Reading a Binder Site on a MerR Family Regulator, One Step at a Time

A tryptophan stands out on this target, a broad aromatic surface that several binder side chains share. The target is a MerR family transcriptional regulator from Actinomycetes, a member of a family of DNA-binding proteins that control transcription. The binder is a 68-residue minibinder. Every structure and every binding outcome below is computed; none is measured.

Target sequence: MITIGQLARYAGVTIKAVRVYHQRGLLPEPARDDSGYRRYSAEDAVDLVKIKTLARAGVPLARVKELLAADSDEFAAAIAEIDRMLAERAEEIRRTRERIAELSCGDRLFVSTDVAEYLDRLHHLGISERSIRMERDIWILLQSVAPKQASDWIADKLNAIDDPQFRAIYLDYDAAFDCPPPTTRA
Starting binder sequence: MDKEVLAFIYHRLYRIVYESPDSEELKEMLKEAKKVFKENPDVSKFVRMEAKQLIEILEKLIKIAEKN

Structure prediction before any mutation:
Amino acid sequence: MITIGQLARYAGVTIKAVRVYHQRGLLPEPARDDSGYRRYSAEDAVDLVKIKTLARAGVPLARVKELLAADSDEFAAAIAEIDRMLAERAEEIRRTRERIAELSCGDRLFVSTDVAEYLDRLHHLGISERSIRMERDIWILLQSVAPKQASDWIADKLNAIDDPQFRAIYLDYDAAFDCPPPTTRA
Amino acid sequence: MDKEVLAFIYHRLYRIVYESPDSEELKEMLKEAKKVFKENPDVSKFVRMEAKQLIEILEKLIKIAEKN
């Protein structure tokens, strides 16, 4: 016969965990002896190890009592159900990580497909990276401020960039942009 | 003429994106944009398109700034 502290040490759990298992009805709570101590048997220690084993495997405490009382068919069915629930949660976590990874692709995530196409066209045209970055930031703002108009405006830009006159005007602007602004380069 | 008006437009867009203009600064930009558009009727259709977009952007941003 052992104390609650000795029981907890044998099973590798805290005394607090043992008290939770008593509250949950997973482990019978013995009466106090004449000295005021609760005394536990070897069977109590075995039961506590079983409870700990299931809890560490991810079995919800609400299901542990059922599993300890189950026959072999009931136990197998309950474990299969718990495994299915865990697989569903793992898949949700995987999808969440996938969505976060898409956020890490920054440039494509913040702009529409049509805007990304336009920026790629500017790159192939030979527009400076500084100007492409500024275009990207402008479009991020436009899509936030005027989402309906942004769709119309990008269509206009995609049509315009096919025109050699537009390309020439923009290339001339981009080349002049390398000149110092009047107020900041002194 | 096209280059100069385009440079004006993109300089204002730069300020809008990077310099956080208040509602009074946005109103001044709108006045300037309308004046430049009116005073330069011979710019290419592409530069006119850009000027109209700047004006619409400024109008929307002023509404947003006045709500705050």

The tryptophan is the target's Trp153. In the starting model, the binder's Gln53, Glu56 and Ile57 all lie against it. These belong to helix 3, which supplies the contacts from position 46 onward. Helix 1 supplies those from positions 2 to 18, many of them around the target's Tyr173 and Ile138. Each step below changes the incumbent, the best design so far.

1. Problem: The first mutation set is L13Y/F46W/Q53L. In the incumbent, Leu13 rests on the target's Ile138, Phe46 covers Ala160, Asp163, Gln165 and Phe166, and Gln53 lies on Trp153. Does the set raise, lower or preserve predicted binding? Solution: It is predicted to preserve it, so the incumbent stays. All three new side chains keep their predecessors' contacts, though Met49 loses Lys157. The replacements are all largely hydrophobic, which probably suits these surfaces.

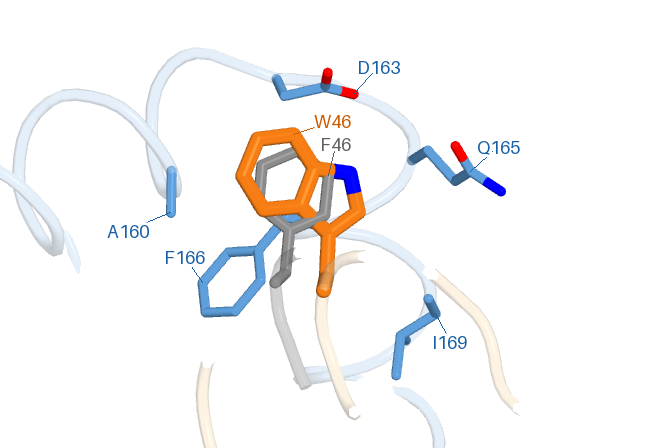
Close-up of F46W, with the old side chain in gray, the new one in orange and the target's Ala160, Asp163, Gln165, Phe166 and Ile169 in blue. Throughout, dashed lines are the polar contacts of just the one model drawn; only those that persist from model to model count as bonds in the text.

2. Problem: Next comes Y10E/E56G. Tyr10 touches the target's Met134, Glu135, Ile138, Tyr170 and Tyr173, with a hydrogen bond to Glu135; Glu56 hydrogen-bonds to Trp153 and packs against it. In short, what is the expected effect on binding? Solution: Binding is expected to diminish, and the incumbent stays. Glu10 keeps only Met134 and Tyr173, while Gly56 hardly reaches Trp153. Glu10 also sits near the target's Glu135, where two negative charges likely repel.

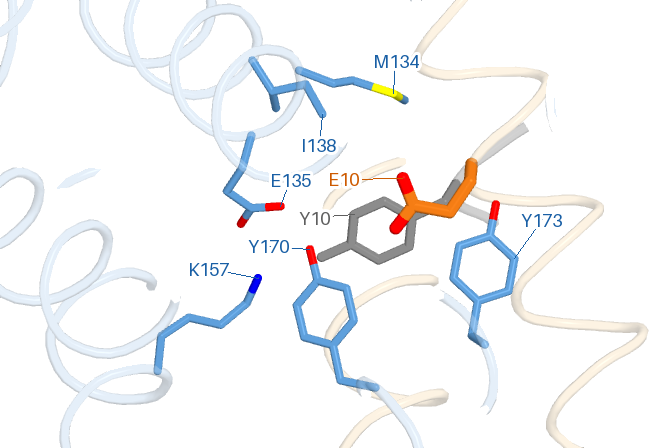
Close-up of Y10E beside the target's Met134, Glu135, Ile138, Lys157, Tyr170 and Tyr173.

3. Problem: Now take L13Q/Q53N/L61I. Leu13 rests on Ile138, Gln53 on Trp153, and Leu61 on the target's Val145. How does predicted binding shift, if at all? Solution: It shifts sharply downward in the model, and the incumbent stays. Gln13 still meets Ile138, and Asn53 even adds a hydrogen bond to Trp153, but Ile61 only grazes Leu141. Tyr10 also loses its hydrogen bond to Glu135. Polar Gln13 against greasy Ile138 is one possible cost; the contacts do not settle which mutation matters most.

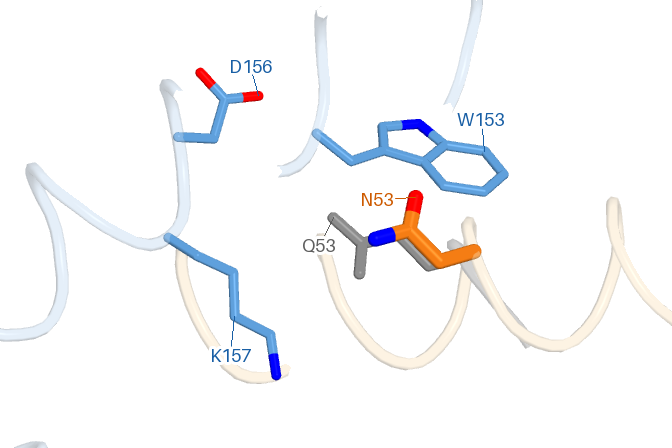
Close-up of Q53N beside the target's Trp153, Asp156 and Lys157.

4. Problem: The next pair is E56L/I57N. Glu56 hydrogen-bonds to Trp153 and packs on it; Ile57 fills the space between Trp153 and Leu142. After this change, how well is the binder expected to bind? Solution: Probably far less well than before, so the incumbent stays. The model offers no placement it trusts, so no new contacts can be read. A likely factor is polar Asn57 replacing a greasy residue between two hydrophobic ones.

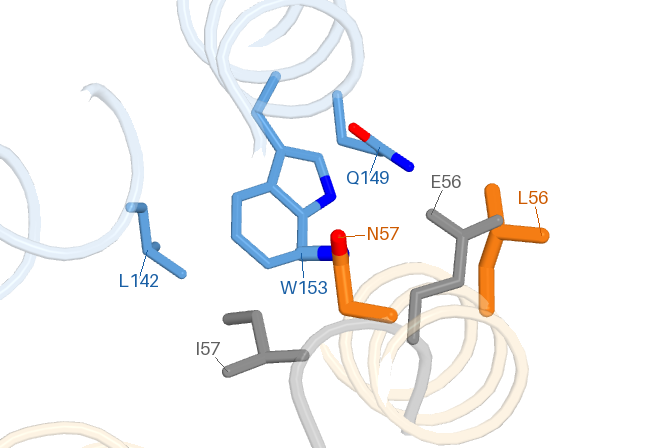
Close-up of E56L/I57N beside the target's Leu142, Gln149 and Trp153.

5. Problem: Consider A7P/Y18R/I57N. Ala7 touches Tyr173, Tyr18 packs on and hydrogen-bonds to the target's Asp137, and Ile57 touches Leu142 and Trp153. How would this change the binder's predicted engagement? Solution: It is predicted to weaken engagement severely, and the incumbent stays. Again the modelled pose is too uncertain to interpret. Asn57 brings the same polarity mismatch as in the previous step, but its share cannot be separated from the other two mutations.

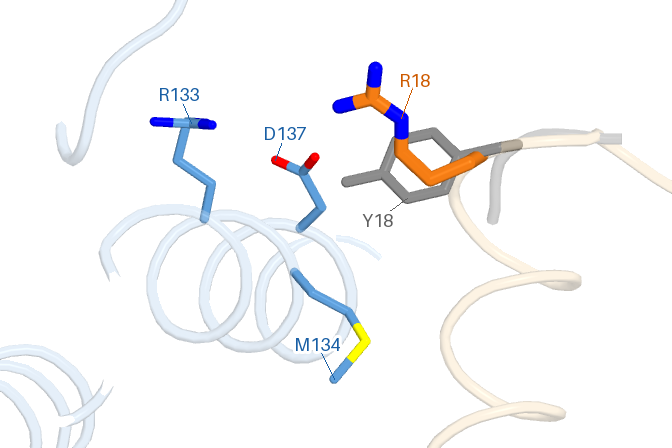
Close-up of Y18R beside the target's Arg133, Met134 and Asp137.

6. Problem: Y10D/L61Q returns to two familiar positions. Tyr10 has its wide contact set around Tyr173 and Glu135; Leu61 packs on Val145. Does the pair weaken the predicted interaction? Solution: Yes, the interaction is predicted to weaken, and the incumbent stays. The whole pose shifts. Asp10 hydrogen-bonds to Tyr173 and touches Phe177, Gln61 makes only marginal contact with Leu141 and Val145, and Asp2, Lys3 and Ala7 lose their partners. Short, charged Asp10 probably cannot replace the broad aromatic contact of tyrosine.

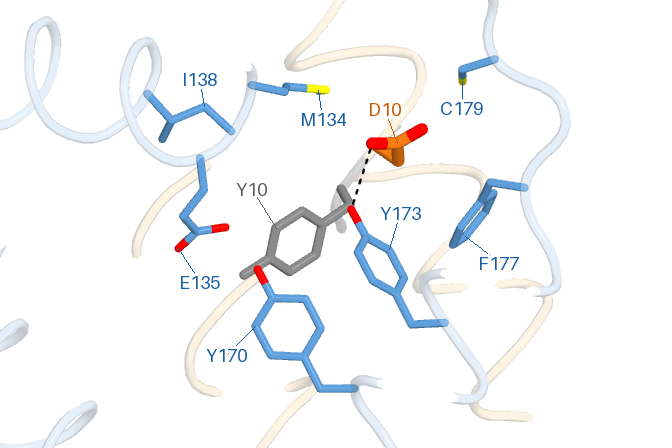
Close-up of Y10D beside the target's Met134, Glu135, Ile138, Tyr170, Tyr173, Phe177 and Cys179.

7. Problem: The mutations here are E50L/L61N. Glu50 forms a salt bridge with the target's Lys157, and Leu61 packs on Val145. Is predicted binding raised, lowered or preserved? Solution: It is predicted to be lowered by a large margin, so the incumbent stays. Leu50 scarcely meets Lys157, and Asn61 scarcely meets Leu141 and Val145, although Glu56 gains a hydrogen bond to the target's Gln149. Polar Asn61 near hydrophobic Val145 is a plausible cost, bundled here with the lost salt bridge.

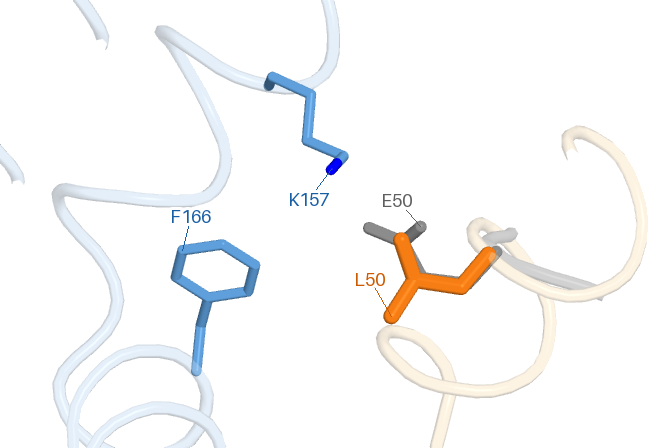
Close-up of E50L beside the target's Lys157 and Phe166.

8. Problem: Step eight is L6F/Y10M. Leu6 touches Tyr173 alone, while Tyr10 reaches Met134, Glu135, Ile138, Tyr170 and Tyr173. What effect on binding is expected? Solution: Binding is expected to improve, and both mutations enter the incumbent. Phe6 now covers Ile169, Tyr170 and Tyr173, Met10 retains only Tyr173, and Val47 picks up Ile169. The larger aromatic ring at position 6 may more than repay what position 10 gives up.

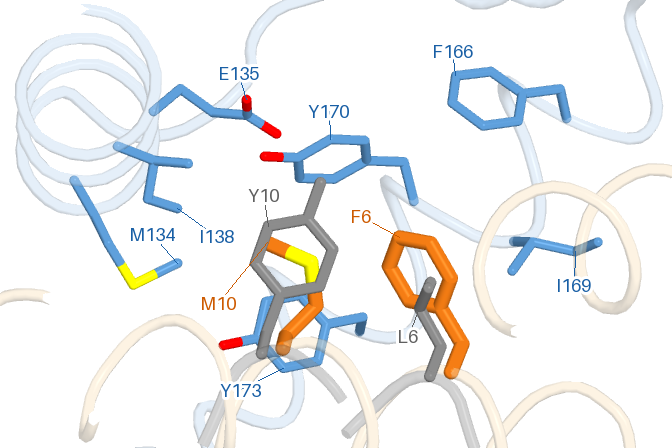
Close-up of L6F/Y10M beside the target's Met134, Glu135, Ile138, Phe166, Ile169, Tyr170 and Tyr173.

9. Problem: Try M10Y/E50M. Met10 touches Tyr173; Glu50 packs on Lys157 and pairs with its charge. Does predicted binding shift? Solution: No clear shift is predicted, and the incumbent stays. Tyr10 recovers its wide contact set and hydrogen-bonds to Glu135 and Lys157. Met50 still packs on Lys157 without the salt bridge, and Glu56 loses its hydrogen bond to Trp153. Gains and losses may simply offset each other.

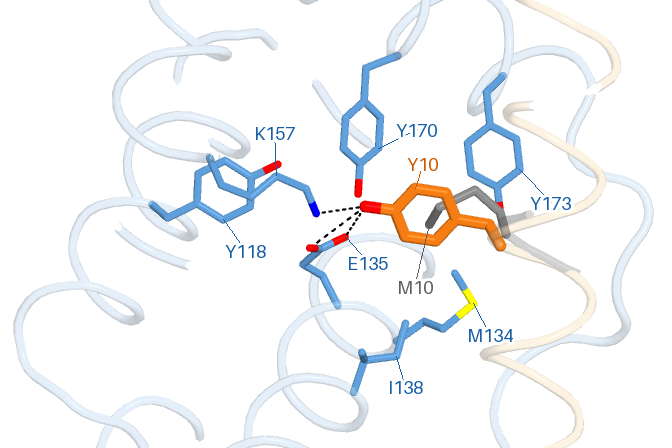
Close-up of M10Y beside the target's Tyr118, Met134, Glu135, Ile138, Lys157, Tyr170 and Tyr173.

10. Problem: The mutations are F6L/M10P. Phe6 covers Ile169, Tyr170 and Tyr173, and Met10 lies on Tyr173. How well is the binder expected to bind afterward? Solution: Probably less well than before; the incumbent stays. The pose shifts, Leu6 keeps Tyr173 and meets Asp172, and Pro10 still touches Tyr173. Asp2 loses Ile169 and Glu50 no longer packs on Lys157. Losing the aromatic ring at position 6 likely contributes.

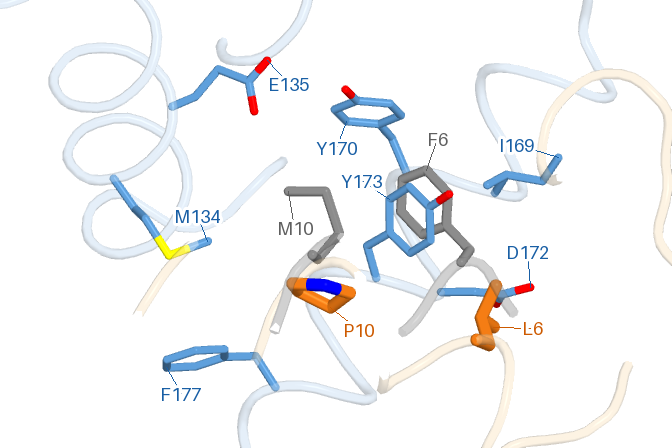
Close-up of F6L/M10P beside the target's Met134, Glu135, Ile169, Tyr170, Asp172, Tyr173 and Phe177.

11. Problem: Now F6W/H11R. Phe6 covers Ile169, Tyr170 and Tyr173, whereas His11 has no steady partner on the target. How would this change predicted engagement? Solution: Engagement is predicted to stay about the same, and so does the incumbent. Trp6 adds Phe166, and Arg11 forms a salt bridge with the target's Asp178 and touches Cys179. The contacts do not explain why these additions bring no predicted gain.

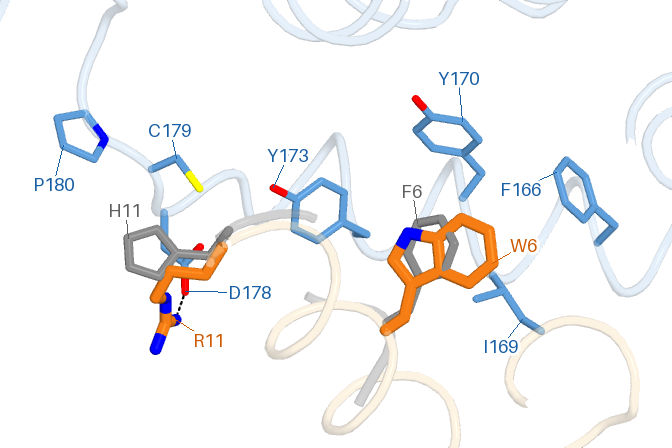
Close-up of F6W/H11R beside the target's Phe166, Ile169, Tyr170, Tyr173, Asp178, Cys179 and Pro180.

12. Problem: The pair is K3R/Q53Y. Lys3 only brushes the target's Asp172; Gln53 lies on Trp153. Does this weaken the predicted interaction? Solution: No, it is predicted to be essentially unaffected, and the incumbent stays. Arg3 forms a salt bridge with Asp172, and Tyr53 spreads over Trp153, Asp156 and Lys157 with a hydrogen bond to Asp156. Meanwhile Glu56 loses its hydrogen bond to Trp153, which may cancel part of the gain.

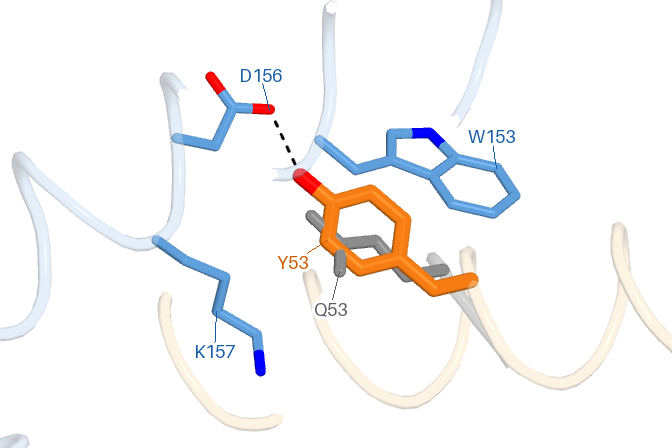
Close-up of Q53Y beside the target's Trp153, Asp156 and Lys157.

13. Problem: F6L/F46Y alters one aromatic residue on each helix. Phe6 covers Ile169, Tyr170 and Tyr173; Phe46 covers Ala160, Asp163, Gln165 and Phe166. Is predicted binding raised, lowered or preserved? Solution: It is predicted to be lowered, and the incumbent stays. Leu6 loses Tyr170, while Tyr46 keeps every old contact and adds a hydrogen bond to Asp163. The smaller, non-aromatic side chain at position 6 is the likelier cost, though the two mutations are not separated.

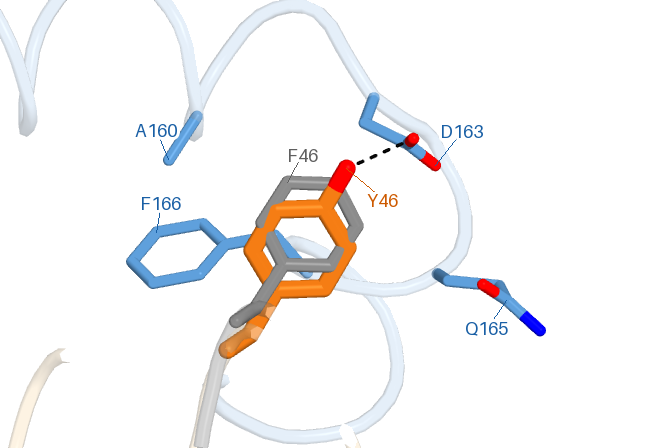
Close-up of F46Y beside the target's Ala160, Asp163, Gln165 and Phe166.

14. Problem: Consider Y14E/F46P. Tyr14 rests on Met134, and Phe46 spans Ala160, Asp163, Gln165 and Phe166. What is the expected effect on binding? Solution: Binding is expected to improve, and both mutations join the incumbent. Glu14 keeps Met134 and gains a salt bridge with the target's Arg130. Pro46 retains only Gln165 and Phe166, while Glu50 gains Phe166. The new pairing of opposite charges may help.

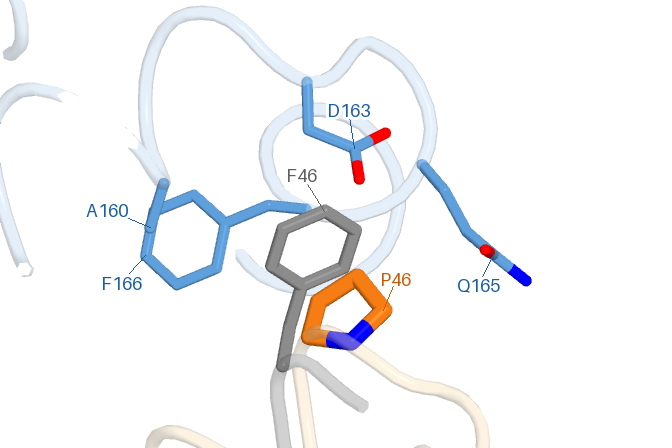
Close-up of F46P beside the target's Ala160, Asp163, Gln165 and Phe166.

15. Problem: The set is K3L/V17A/K60V. Lys3 packs on Asp172, Val17 on Asp137 and Ile138, and Lys60 on the target's Ala146 and Gln149. How does predicted binding shift? Solution: It shifts upward in the model, and all three mutations are carried forward. Leu3 adds Tyr173, Val60 adds Trp153, and Ala17 keeps Ile138, which Ile16 now also touches. Hydrophobic side chains probably suit Tyr173 and Trp153 better than lysines do.

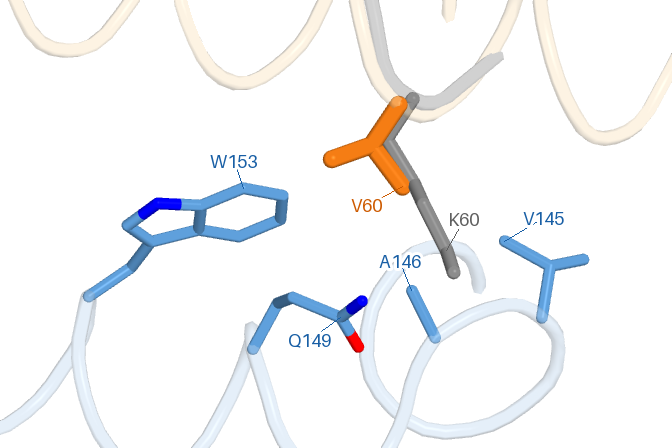
Close-up of K60V beside the target's Val145, Ala146, Gln149 and Trp153.

16. Problem: Next is L3E/E50Y/Q53A. Leu3 touches Asp172 and Tyr173, Glu50 packs on Phe166 and Lys157 and pairs with the latter's charge, and the side chain of Gln53 hydrogen-bonds to the backbone of Trp153. How well is this version expected to bind? Solution: Probably far less well than before, so the incumbent stays. Glu3 merely grazes Ile169. Tyr50 hydrogen-bonds to Tyr118, Glu135 and Lys157, and Ala53 still packs on Trp153. Exchanging greasy Leu3 for a charged residue likely costs contact with Tyr173, but all three mutations are confounded.

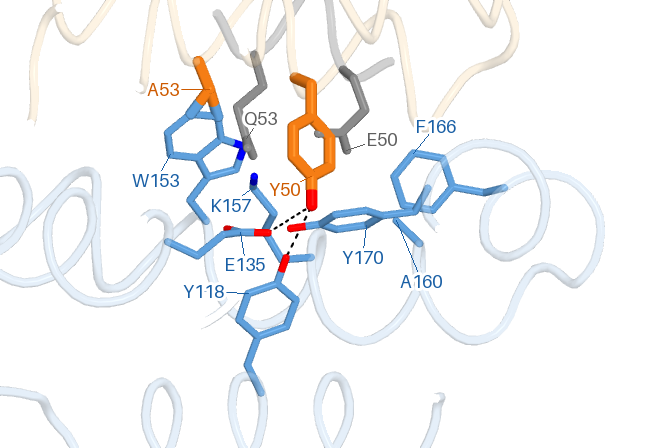
Close-up of E50Y/Q53A beside the target's Tyr118, Glu135, Trp153, Lys157, Ala160, Phe166 and Tyr170.

17. Problem: Finally, L3Q/E14A/L61E. Leu3 touches Asp172 and Tyr173, Glu14 packs on Met134, and Leu61 makes slight contact with Val145. How would this change predicted engagement? Solution: It is predicted to weaken engagement severely, and the incumbent stays. The model gives no dependable pose, so the contacts cannot explain the drop. Placing polar or charged groups at positions 3 and 61, both near hydrophobic surface, is a reasonable suspect.

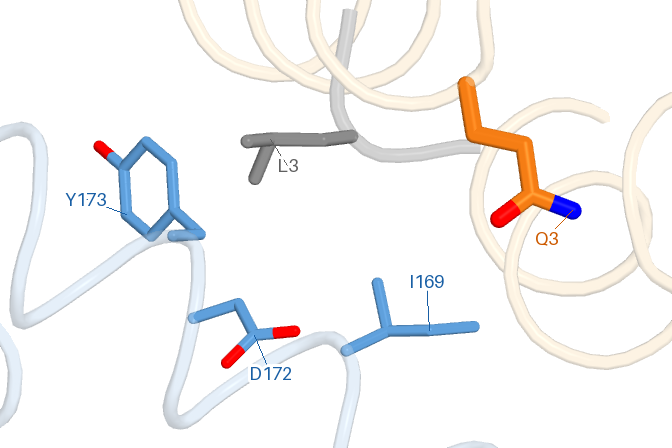
Close-up of L3Q, laid onto the earlier design's pose, beside the target's Ile169, Asp172 and Tyr173.

The best design overall is therefore the incumbent from step 15, carrying K3L, L6F, Y10M, Y14E, V17A, F46P and K60V. It is predicted to bind far better than the start.

Final binder sequence: MDLEVFAFIMHRLERIAYESPDSEELKEMLKEAKKVFKENPDVSKPVRMEAKQLIEILEVLIKIAEKN

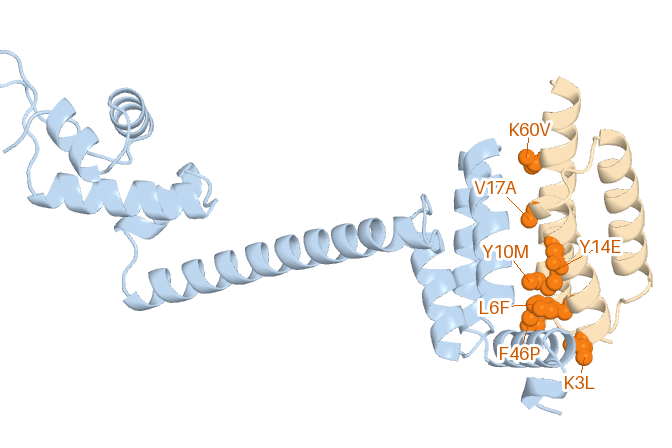
The whole final complex, with the target in pale blue, the binder in pale orange and the side chains that differ from the start as orange spheres.

What does this target want from a binder? Around Tyr173, Tyr170 and Ile169, the predictions favor Leu at position 3 and an aromatic residue at position 6. Phe and Trp look similar there, while both returns to Leu accompany weaker predictions. Position 10 accepts Met or Tyr; Glu, Asp and Pro appear only in weaker combinations.

Around Trp153, the predictions favor keeping Glu56 and Ile57 and placing Val at 60. Asn57 appears in two severe losses, never alone. Position 53 tolerates Leu or Tyr, whereas Asn and Ala occur only in much weaker sets. Near Val145, keeping Leu61 is the safer choice, since every replacement tried comes with a loss.

Charge matters where a partner exists. Glu14 can pair with Arg130, and Glu50 with Lys157, although Met50 is tolerated in one pair. Tyr18 is worth keeping at Asp137. Position 46 accepts Phe, Trp or Pro, so a large ring is not essential.

Above all, the predictions advise against polar or acidic groups facing the hydrophobic patches, and against negative charge near Glu135. Because the mutations came in groups, each of these lessons is a lead to test singly.